How can a small helical protein grip a surface where acidic side chains lie among hydrophobic ones and exposed stretches of loop backbone? Charged and polar groups give up water when they are covered, so they need new partners, while nonpolar groups need a close fit. That is the problem posed by this site on a DUF4174 domain-containing protein from Cyclobacteriaceae.

Target sequence: MKGFGLVVFLLVLYADTITLEDLRWKHRVLFVFPPEEQPDSFFWEVSDSLLVSFSERDLLYFVFEDSVLSNSDYTFEPLYREFLRKKYVLGSKDLCWVLIGKDGGSKMRREGSLPDWDELFGVIDAMPMRVREMGRMVGS

Starting minibinder, 66 residues: QHHRPFADMTPEEQKAVLITKHRIQQTKQRMPKLARRAPTSGKAARQLVAAAKTLPALLRELDRLR

The predicted pose of the binder on its target:
Amino acid sequence: MKGFGLVVFLLVLYADTITLEDLRWKHRVLFVFPPEEQPDSFFWEVSDSLLVSFSERDLLYFVFEDSVLSNSDYTFEPLYREFLRKKYVLGSKDLCWVLIGKDGGSKMRREGSLPDWDELFGVIDAMPMRVREMGRMVGS
Amino acid sequence: QHHRPFADMTPEEQKAVLITKHRIQQTKQRMPKLARRAPTSGKAARQLVAAAKTLPALLRELDRLR
């Protein structure tokens, strides 16, 4: 009986700890890996209007600083963070970011600069699932 | 302190809470970086002073909203 209660308690404590698969079909994801050189020169900033634009597209960002910055309360386990870094950084020492579609697939990857937000949203808004989402809002 | 439940807020109040929490997170993450650069960058020093004024104001705003 004691072991069962401890397991339930531990599961509740980790309710916000996820993998990328947990976000599939619910969110688009932007992974941002700050530059390894001069990390104190990199600052992640998101305007209020940009936050709204992300929310409208079900887009979550995760910026892999010493702690992970996000527009959500989700977290990744430390070993899983290293797995994601190895998978998407591909040896780059420069700023790198990746857009992941709701299907879990990589859709865009860039090095050296933050996203051009108009370009990023244009890519998202052209996705078939996004077109259907926008059609449901208009048709309502 | 006594805070309203998030679910009892209007959608606009909920949005303001989420935005304010996000701004607090960004300010907290920036300050150590600015502090390390401030001895050699006047811009970083000015930004650090601004952040030090901004963070308490954001915390008060979050308390006001809740």
């Amino acid at each position: 009986m004691k072991g069962f209660g401890l397991v339930v308690f531990l599961l509740v404590l980790y309710a916000d700890t996820i993998t990328l698969e947990d976000l599939r079909w619910k969110h688009r994801v932007l992974f941002v890996f700050p530059p390894e050189e001069q990390p104190d020169s990199f600052f992640w900033e998101v305007s209020d209007s940009l936050l709204v634009s992300f929310s409208e597209r079900d887009l979550l960002y995760f910026v892999f600083e010493d702690s992970v910055l996000s527009n959500s309360d989700y977290t990744f386990e430390p070993l899983y963070r290293e797995f994601l870094r190895k998978k998407y950084v591909l040896g780059s020492k420069d700023l790198c970011w990746v857009l992941i579609g709701k299907d879990g697939g990589s859709k865009m990857r860039r090095e050296g600069s933050l996203p051009d937000w108009d370009e990023l949203f244009g890519v998202i808004d052209a996705m078939p699932m996004r077109v259907r989402e926008m059609g449901r809002m208009v048709g309502s | 302190q006594h805070h309203r439940p998030f679910a009892d807020m209007t959608p606009e109040e909920q949005k303001a809470v989420l935005i304010t929490k996000h701004r607090i997170q960004q300010t907290k993450q920036r300050m150590p970086k600015l502090a390390r650069r401030a001895p050699t960058s006047g811009k970083a020093a000015r930004q650090l002073v601004a952040a030090a004024k901004t963070l308490p104001a954001l915390l008060r705003e979050l308390d006001r909203l809740r």

All structures and binding effects described here are predicted by computation, and none has been measured in a laboratory. The binder meets the target through its first helix. Each mutant is made from the working design, meaning the best so far, and is compared with it.

What happens if binder Leu34 goes to Thr and Arg36 to Met, both late in the first helix?

Result: Predicted affinity decreases sharply, and neither substitution is kept. In the working design, Leu34 rests against target Phe43 and Arg36 forms a salt bridge with target Asp40. The mutant cannot be placed reliably on the target. Losing hydrophobic bulk or positive charge could each do harm, and this pair does not separate them.

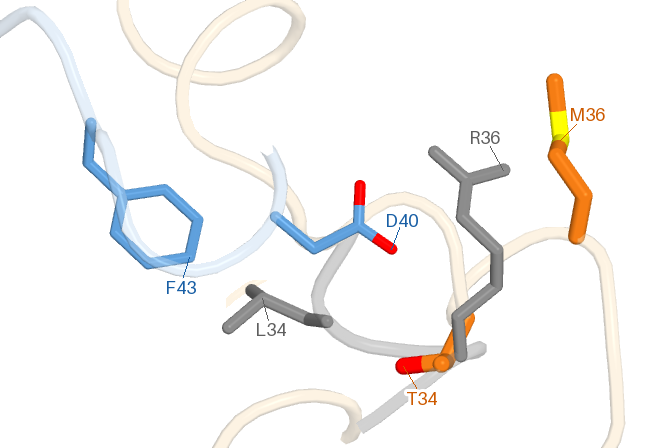
Leu34 to Thr and Arg36 to Met are overlaid on the earlier pose near target Asp40 and Phe43, with old side chains gray, new ones orange and target residues blue. Dashes in these pictures mark polar contacts in a single prediction; the text follows the consensus of the predictions, so the two can differ.

How does changing Lys15 to Met, early in the same helix, affect the binder?

Result: Predicted affinity increases, and Met15 joins the working design. Lysine only grazes target Val52, whereas methionine packs against it. A flexible, uncharged side chain is probably a better neighbor for this small hydrophobic residue.

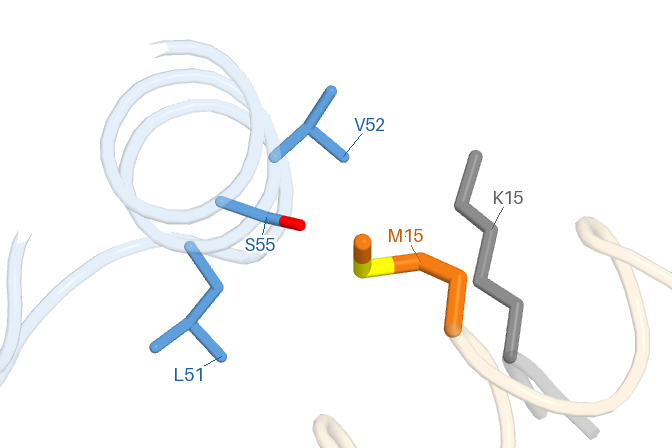
Lys15 to Met is shown with target Leu51, Val52 and Ser55.

Does it matter if Lys21, in the binder's first helix, goes to Arg?

Result: Predicted affinity decreases, so Lys21 stays. Both side chains form a salt bridge with target Asp73, and the contacts do not explain the difference. Conserving a charge does not guarantee the same outcome.

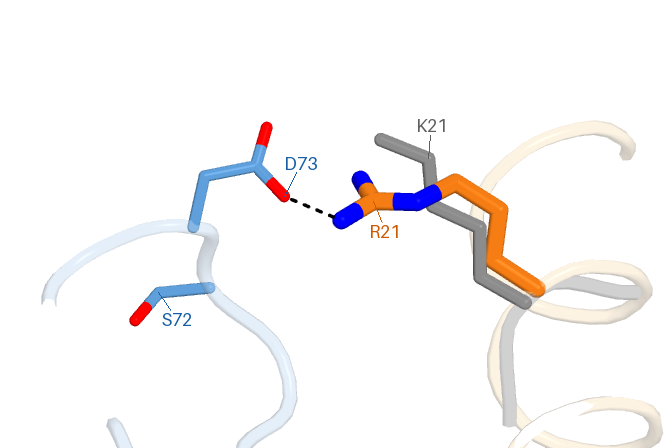
Lys21 to Arg appears beside target Ser72 and Asp73.

What about Arg64 to Gln, on the binder's second helix?

Result: Predicted affinity is essentially unchanged, and the working design keeps Arg64. Neither residue makes lasting contact with the target, which is probably why removing this charge matters little.

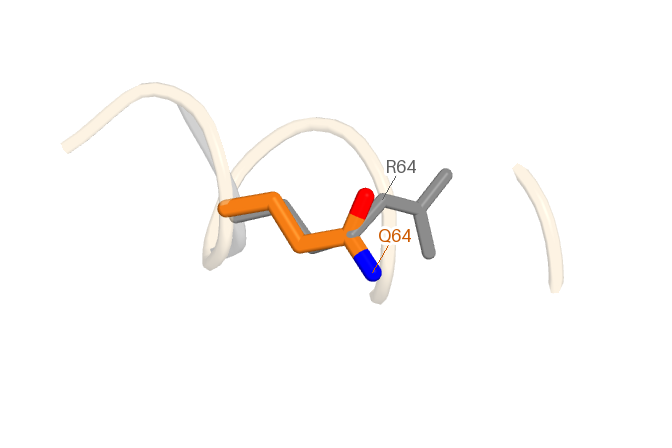
Arg64 to Gln is shown with no target residue near enough to draw.

What follows from changing binder Lys33 to Arg together with Arg36 to His?

Result: There is a large decrease in predicted affinity, and the pair is dropped. Lys33 ordinarily hydrogen-bonds to the backbone of target Pro39 and Phe42, lies against Asp40 and Phe43, and forms a salt bridge with Glu65. The mutant has no dependable bound structure. Arginine may disturb that network, and the mostly neutral histidine may forfeit the salt bridge to target Asp40, but this mutant cannot apportion the blame.

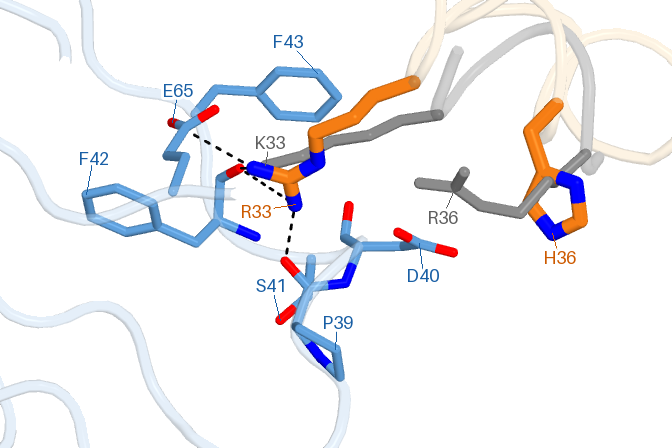
Lys33 to Arg and Arg36 to His are shown with target Pro39 through Phe43 and Glu65.

How does the binder respond to Ile19 to Tyr, a helical turn beyond Met15?

Result: The substitution decreases predicted affinity, and Ile19 is retained. Both residues lie against target Asp48 and Leu51, so no lost partner accounts for the decline. The larger aromatic ring may simply fit that surface less well.

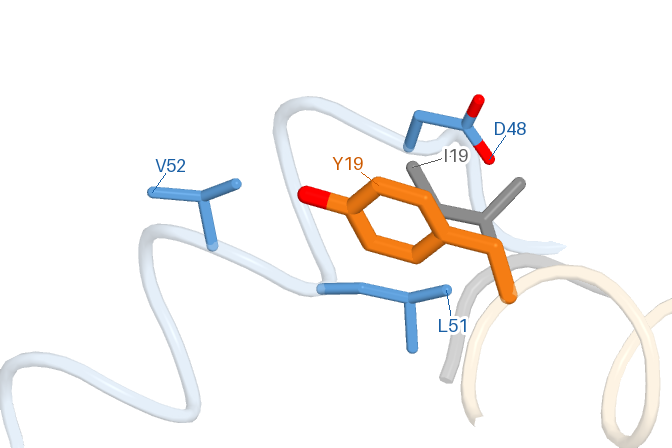
Ile19 to Tyr is drawn with target Asp48, Leu51 and Val52.

What does Lys33 to Val do to the binder?

Result: Predicted affinity decreases steeply, so the lysine remains. No trustworthy binding arrangement emerges for the mutant. Valine is short and uncharged, and its side chain can neither donate hydrogen bonds to the target backbone nor pair with target Glu65, which plausibly explains the loss.

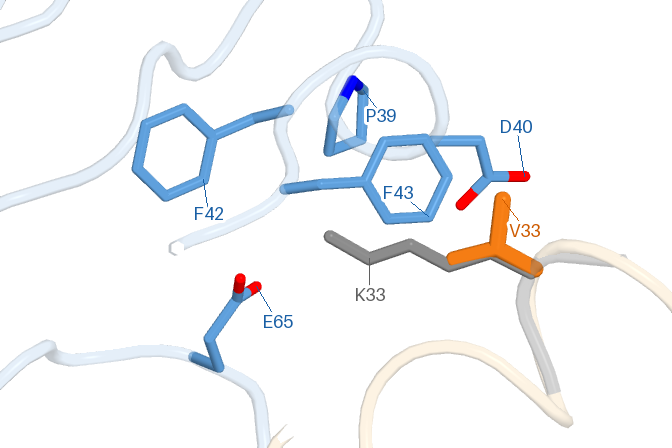
Lys33 to Val is overlaid on the earlier pose among target Pro39, Asp40, Phe42, Phe43 and Glu65.

What if binder Ile19 goes to Asn while His22, a turn away, goes to Trp?

Result: A large decrease in predicted affinity follows, and both substitutions are discarded. In the working design, Ile19 touches target Asp48 and Leu51, while His22 sits against target Val46 and Leu51 and hydrogen-bonds to Tyr61 and the Val46 backbone. The mutant's position on the target is uncertain. Asparagine may be too polar, tryptophan too bulky, or both.

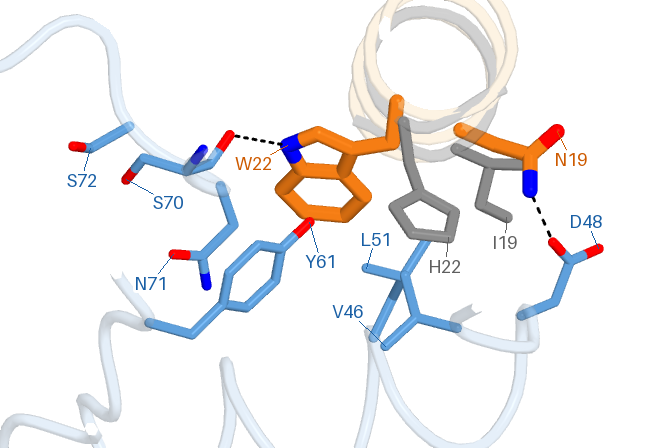
Ile19 to Asn and His22 to Trp appear with target residues including Val46, Asp48, Leu51 and Tyr61.

What is the effect of Gln29 to His, farther along the binder's first helix?

Result: Predicted affinity holds about steady, and the working design stays as it is. Like glutamine, histidine hydrogen-bonds to target Glu65 and lies against Glu65 and Leu69. The ring seems able to do the same job as the amide.

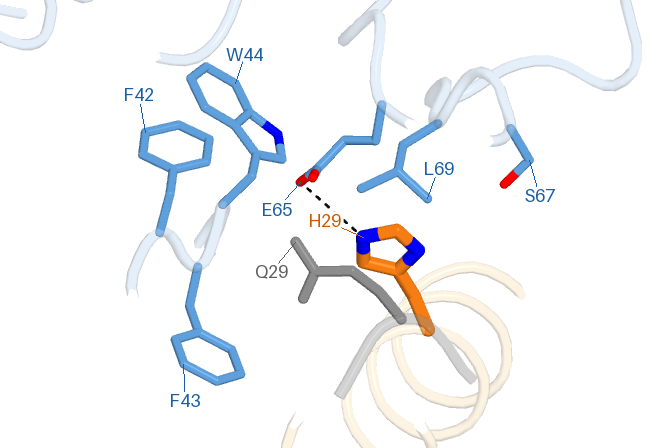
Gln29 to His is shown with target residues including Glu65, Ser67 and Leu69.

How does binder Lys33 to Arg fare on its own?

Result: Predicted affinity decreases greatly, and Lys33 is kept. The mutant finds no convincing seat on the target, so this substitution is damaging even with Arg36 intact. Positive charge is apparently not enough. Lysine's compact ammonium group may fit between the target's backbone carbonyls and Glu65 in a way that arginine's broad, flat guanidinium cannot.

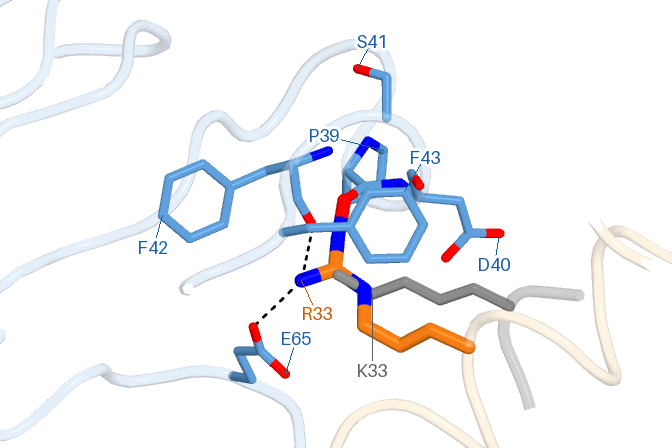
Lys33 to Arg is drawn among target Pro39 through Phe43 and Glu65.

And if binder Lys33 to Arg is paired with Arg36 to Tyr?

Result: The decrease in predicted affinity is again large, and neither substitution is adopted. The complex is too uncertain for its contacts to be read. Tyrosine cannot reproduce the salt bridge to target Asp40, but since Arg33 alone causes a large loss, the tyrosine's own effect is unknown.

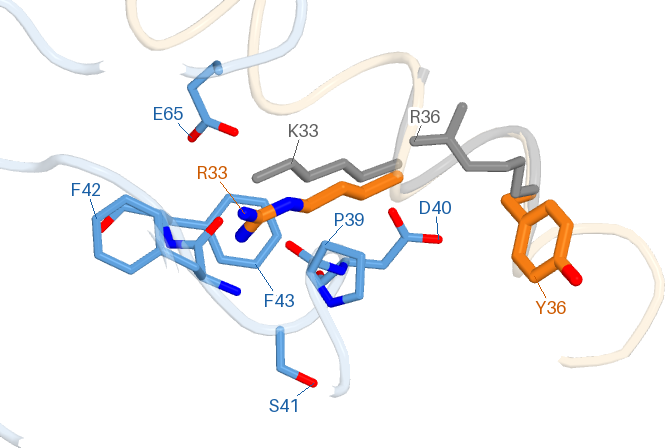
Lys33 to Arg and Arg36 to Tyr are overlaid on the earlier pose near target Pro39 through Phe43 and Glu65.

What comes of changing binder Lys33 to Leu?

Result: This sharply decreases predicted affinity, leaving the working design unchanged. No reliable complex is modelled. Leucine reaches farther than valine and suits a helix better, yet it also lacks a group to engage the target backbone and Glu65. Taken together, Val, Leu and Arg suggest that this position needs both the charge and the shape of lysine.

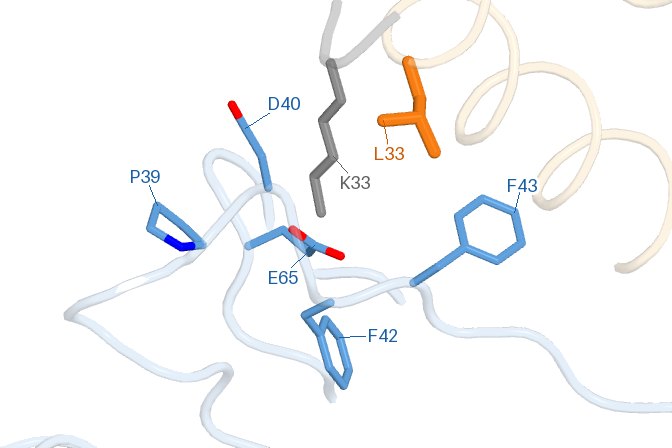
Lys33 to Leu appears with target Pro39, Asp40, Phe42, Phe43 and Glu65.

What happens when one ring replaces another, with binder His22 to Phe?

Result: Predicted affinity decreases, and the substitution is set aside. Phenylalanine nestles against target Trp44, Val46, Leu51 and Tyr61, but gives up histidine's hydrogen bonds to Tyr61 and the Val46 backbone. The added nonpolar contact apparently does not repay that loss.

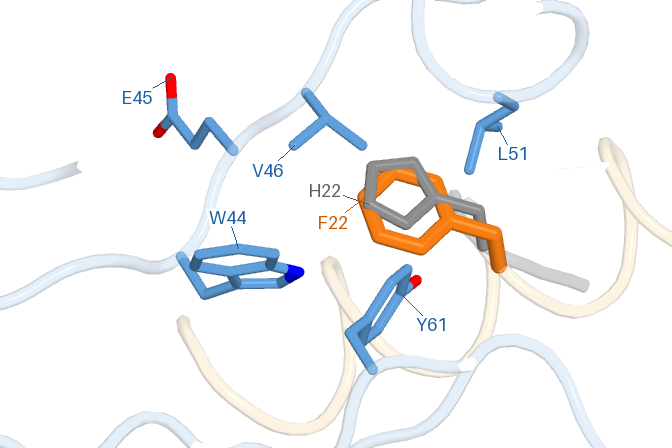
His22 to Phe is shown with target Trp44, Glu45, Val46, Leu51 and Tyr61.

Does Arg36 to Lys make a difference to the binder?

Result: Predicted affinity stays about the same, and Arg36 remains. Lysine preserves both the packing and the salt bridge with target Asp40. Unlike position 33, this position seems to accept either positive side chain.

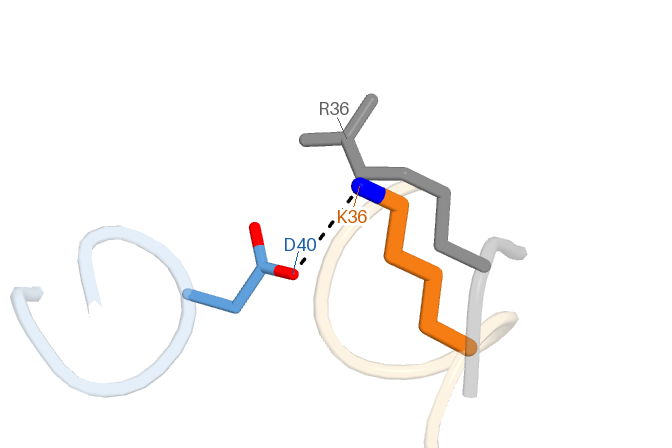
Arg36 to Lys is drawn beside target Asp40.

What does Gln25 to Arg do, in the middle of the binder's first helix?

Result: It increases predicted affinity, and Arg25 enters the working design alongside Met15. Glutamine lies against target Leu69 and hydrogen-bonds to the Ser70 backbone. Arginine instead rests on target Ser72, hydrogen-bonds to its backbone and forms a salt bridge with Asp73, so its reach and charge probably drive the gain.

The interface also adjusts elsewhere. Binder His22 now touches target Asn71, and binder Gln26 and Gln29 gain hydrogen bonds to the backbone of target Val46 and Ser67, respectively. Binder Lys33 loses its bond to the target Pro39 backbone.

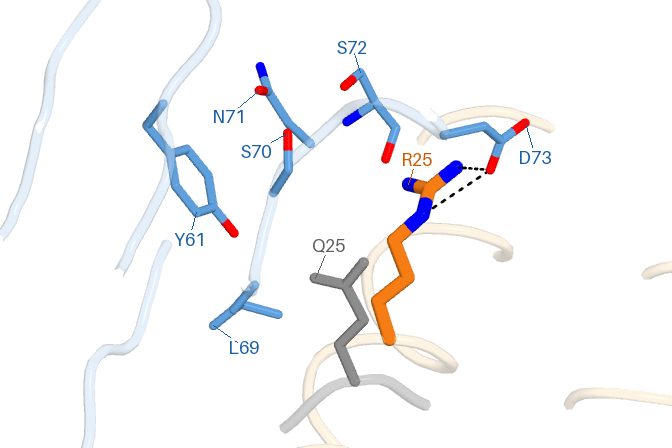
Gln25 to Arg appears with target Tyr61 and Leu69 through Asp73.

How does the binder fare with His22 to Asn and Gln29 to His together?

Result: Predicted affinity increases, and both substitutions are carried forward. Asn22 keeps the hydrogen bond to target Tyr61 and the contacts with Leu51 and Asn71, though it no longer packs against Val46 or Tyr61. His29 retains the interactions with target Glu65 and Leu69 but loses the hydrogen bonds to Ser67. Nearby, binder Arg25 gains a hydrogen bond to the target Asn71 backbone, and binder Gln26 settles against target Val46.

A smaller polar residue at position 22 may let its neighbors fit more closely. Gln29 to His made little difference alone, but that was before Arg25 was present, so the gain belongs to the pair.

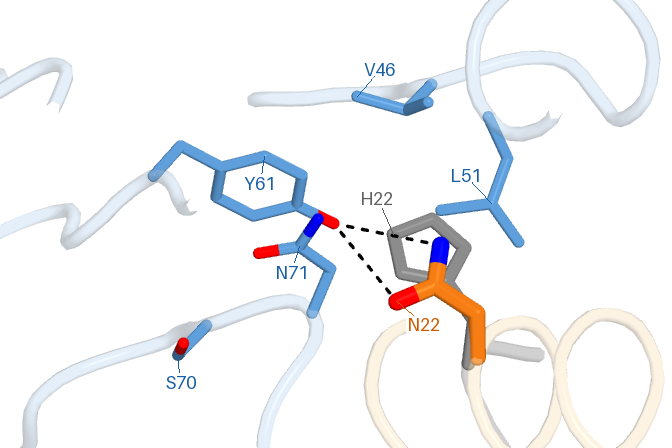
His22 to Asn is shown with target Val46, Leu51, Tyr61, Ser70 and Asn71.

This mutant is the best design overall. It carries Lys15 to Met, His22 to Asn, Gln25 to Arg and Gln29 to His. Its predicted affinity is far higher than that of the start, and its interface is modelled with confidence.

Final sequence: QHHRPFADMTPEEQMAVLITKNRIRQTKHRMPKLARRAPTSGKAARQLVAAAKTLPALLRELDRLR

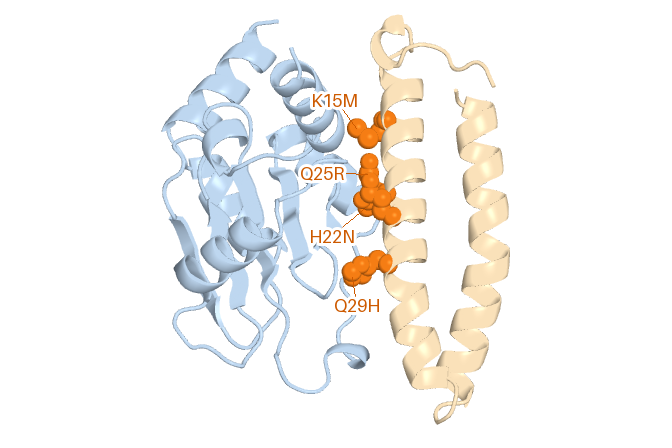
The whole final complex is shown with the target pale blue, the binder pale orange and the side chains that differ from the start as orange spheres.

For this target, the predictions favor a helix that offers positive charges to the acidic residues and hydrogen bonds to the exposed backbone. The clearest requirement is binder Lys33, which engages target Glu65 and the Phe42 backbone. Target Asp73 is best served by lysine at binder position 21 and arginine at 25, while target Asp40 accepts either at 36. Binder Arg23 also pairs with target Asp48, though no mutant tests it.

Between these charges, the predictions favor a compact polar residue at position 22 that can hydrogen-bond to target Tyr61, and glutamine or histidine at 29 for target Glu65. Nonpolar packing comes from binder Met15 on target Val52, Ile19 on target Leu51 and Leu34 on target Phe43, although Leu34 is never varied alone. The substitutions to avoid are Arg, Val or Leu at position 33, bulky aromatics at 19 or 22, and Arg at 21.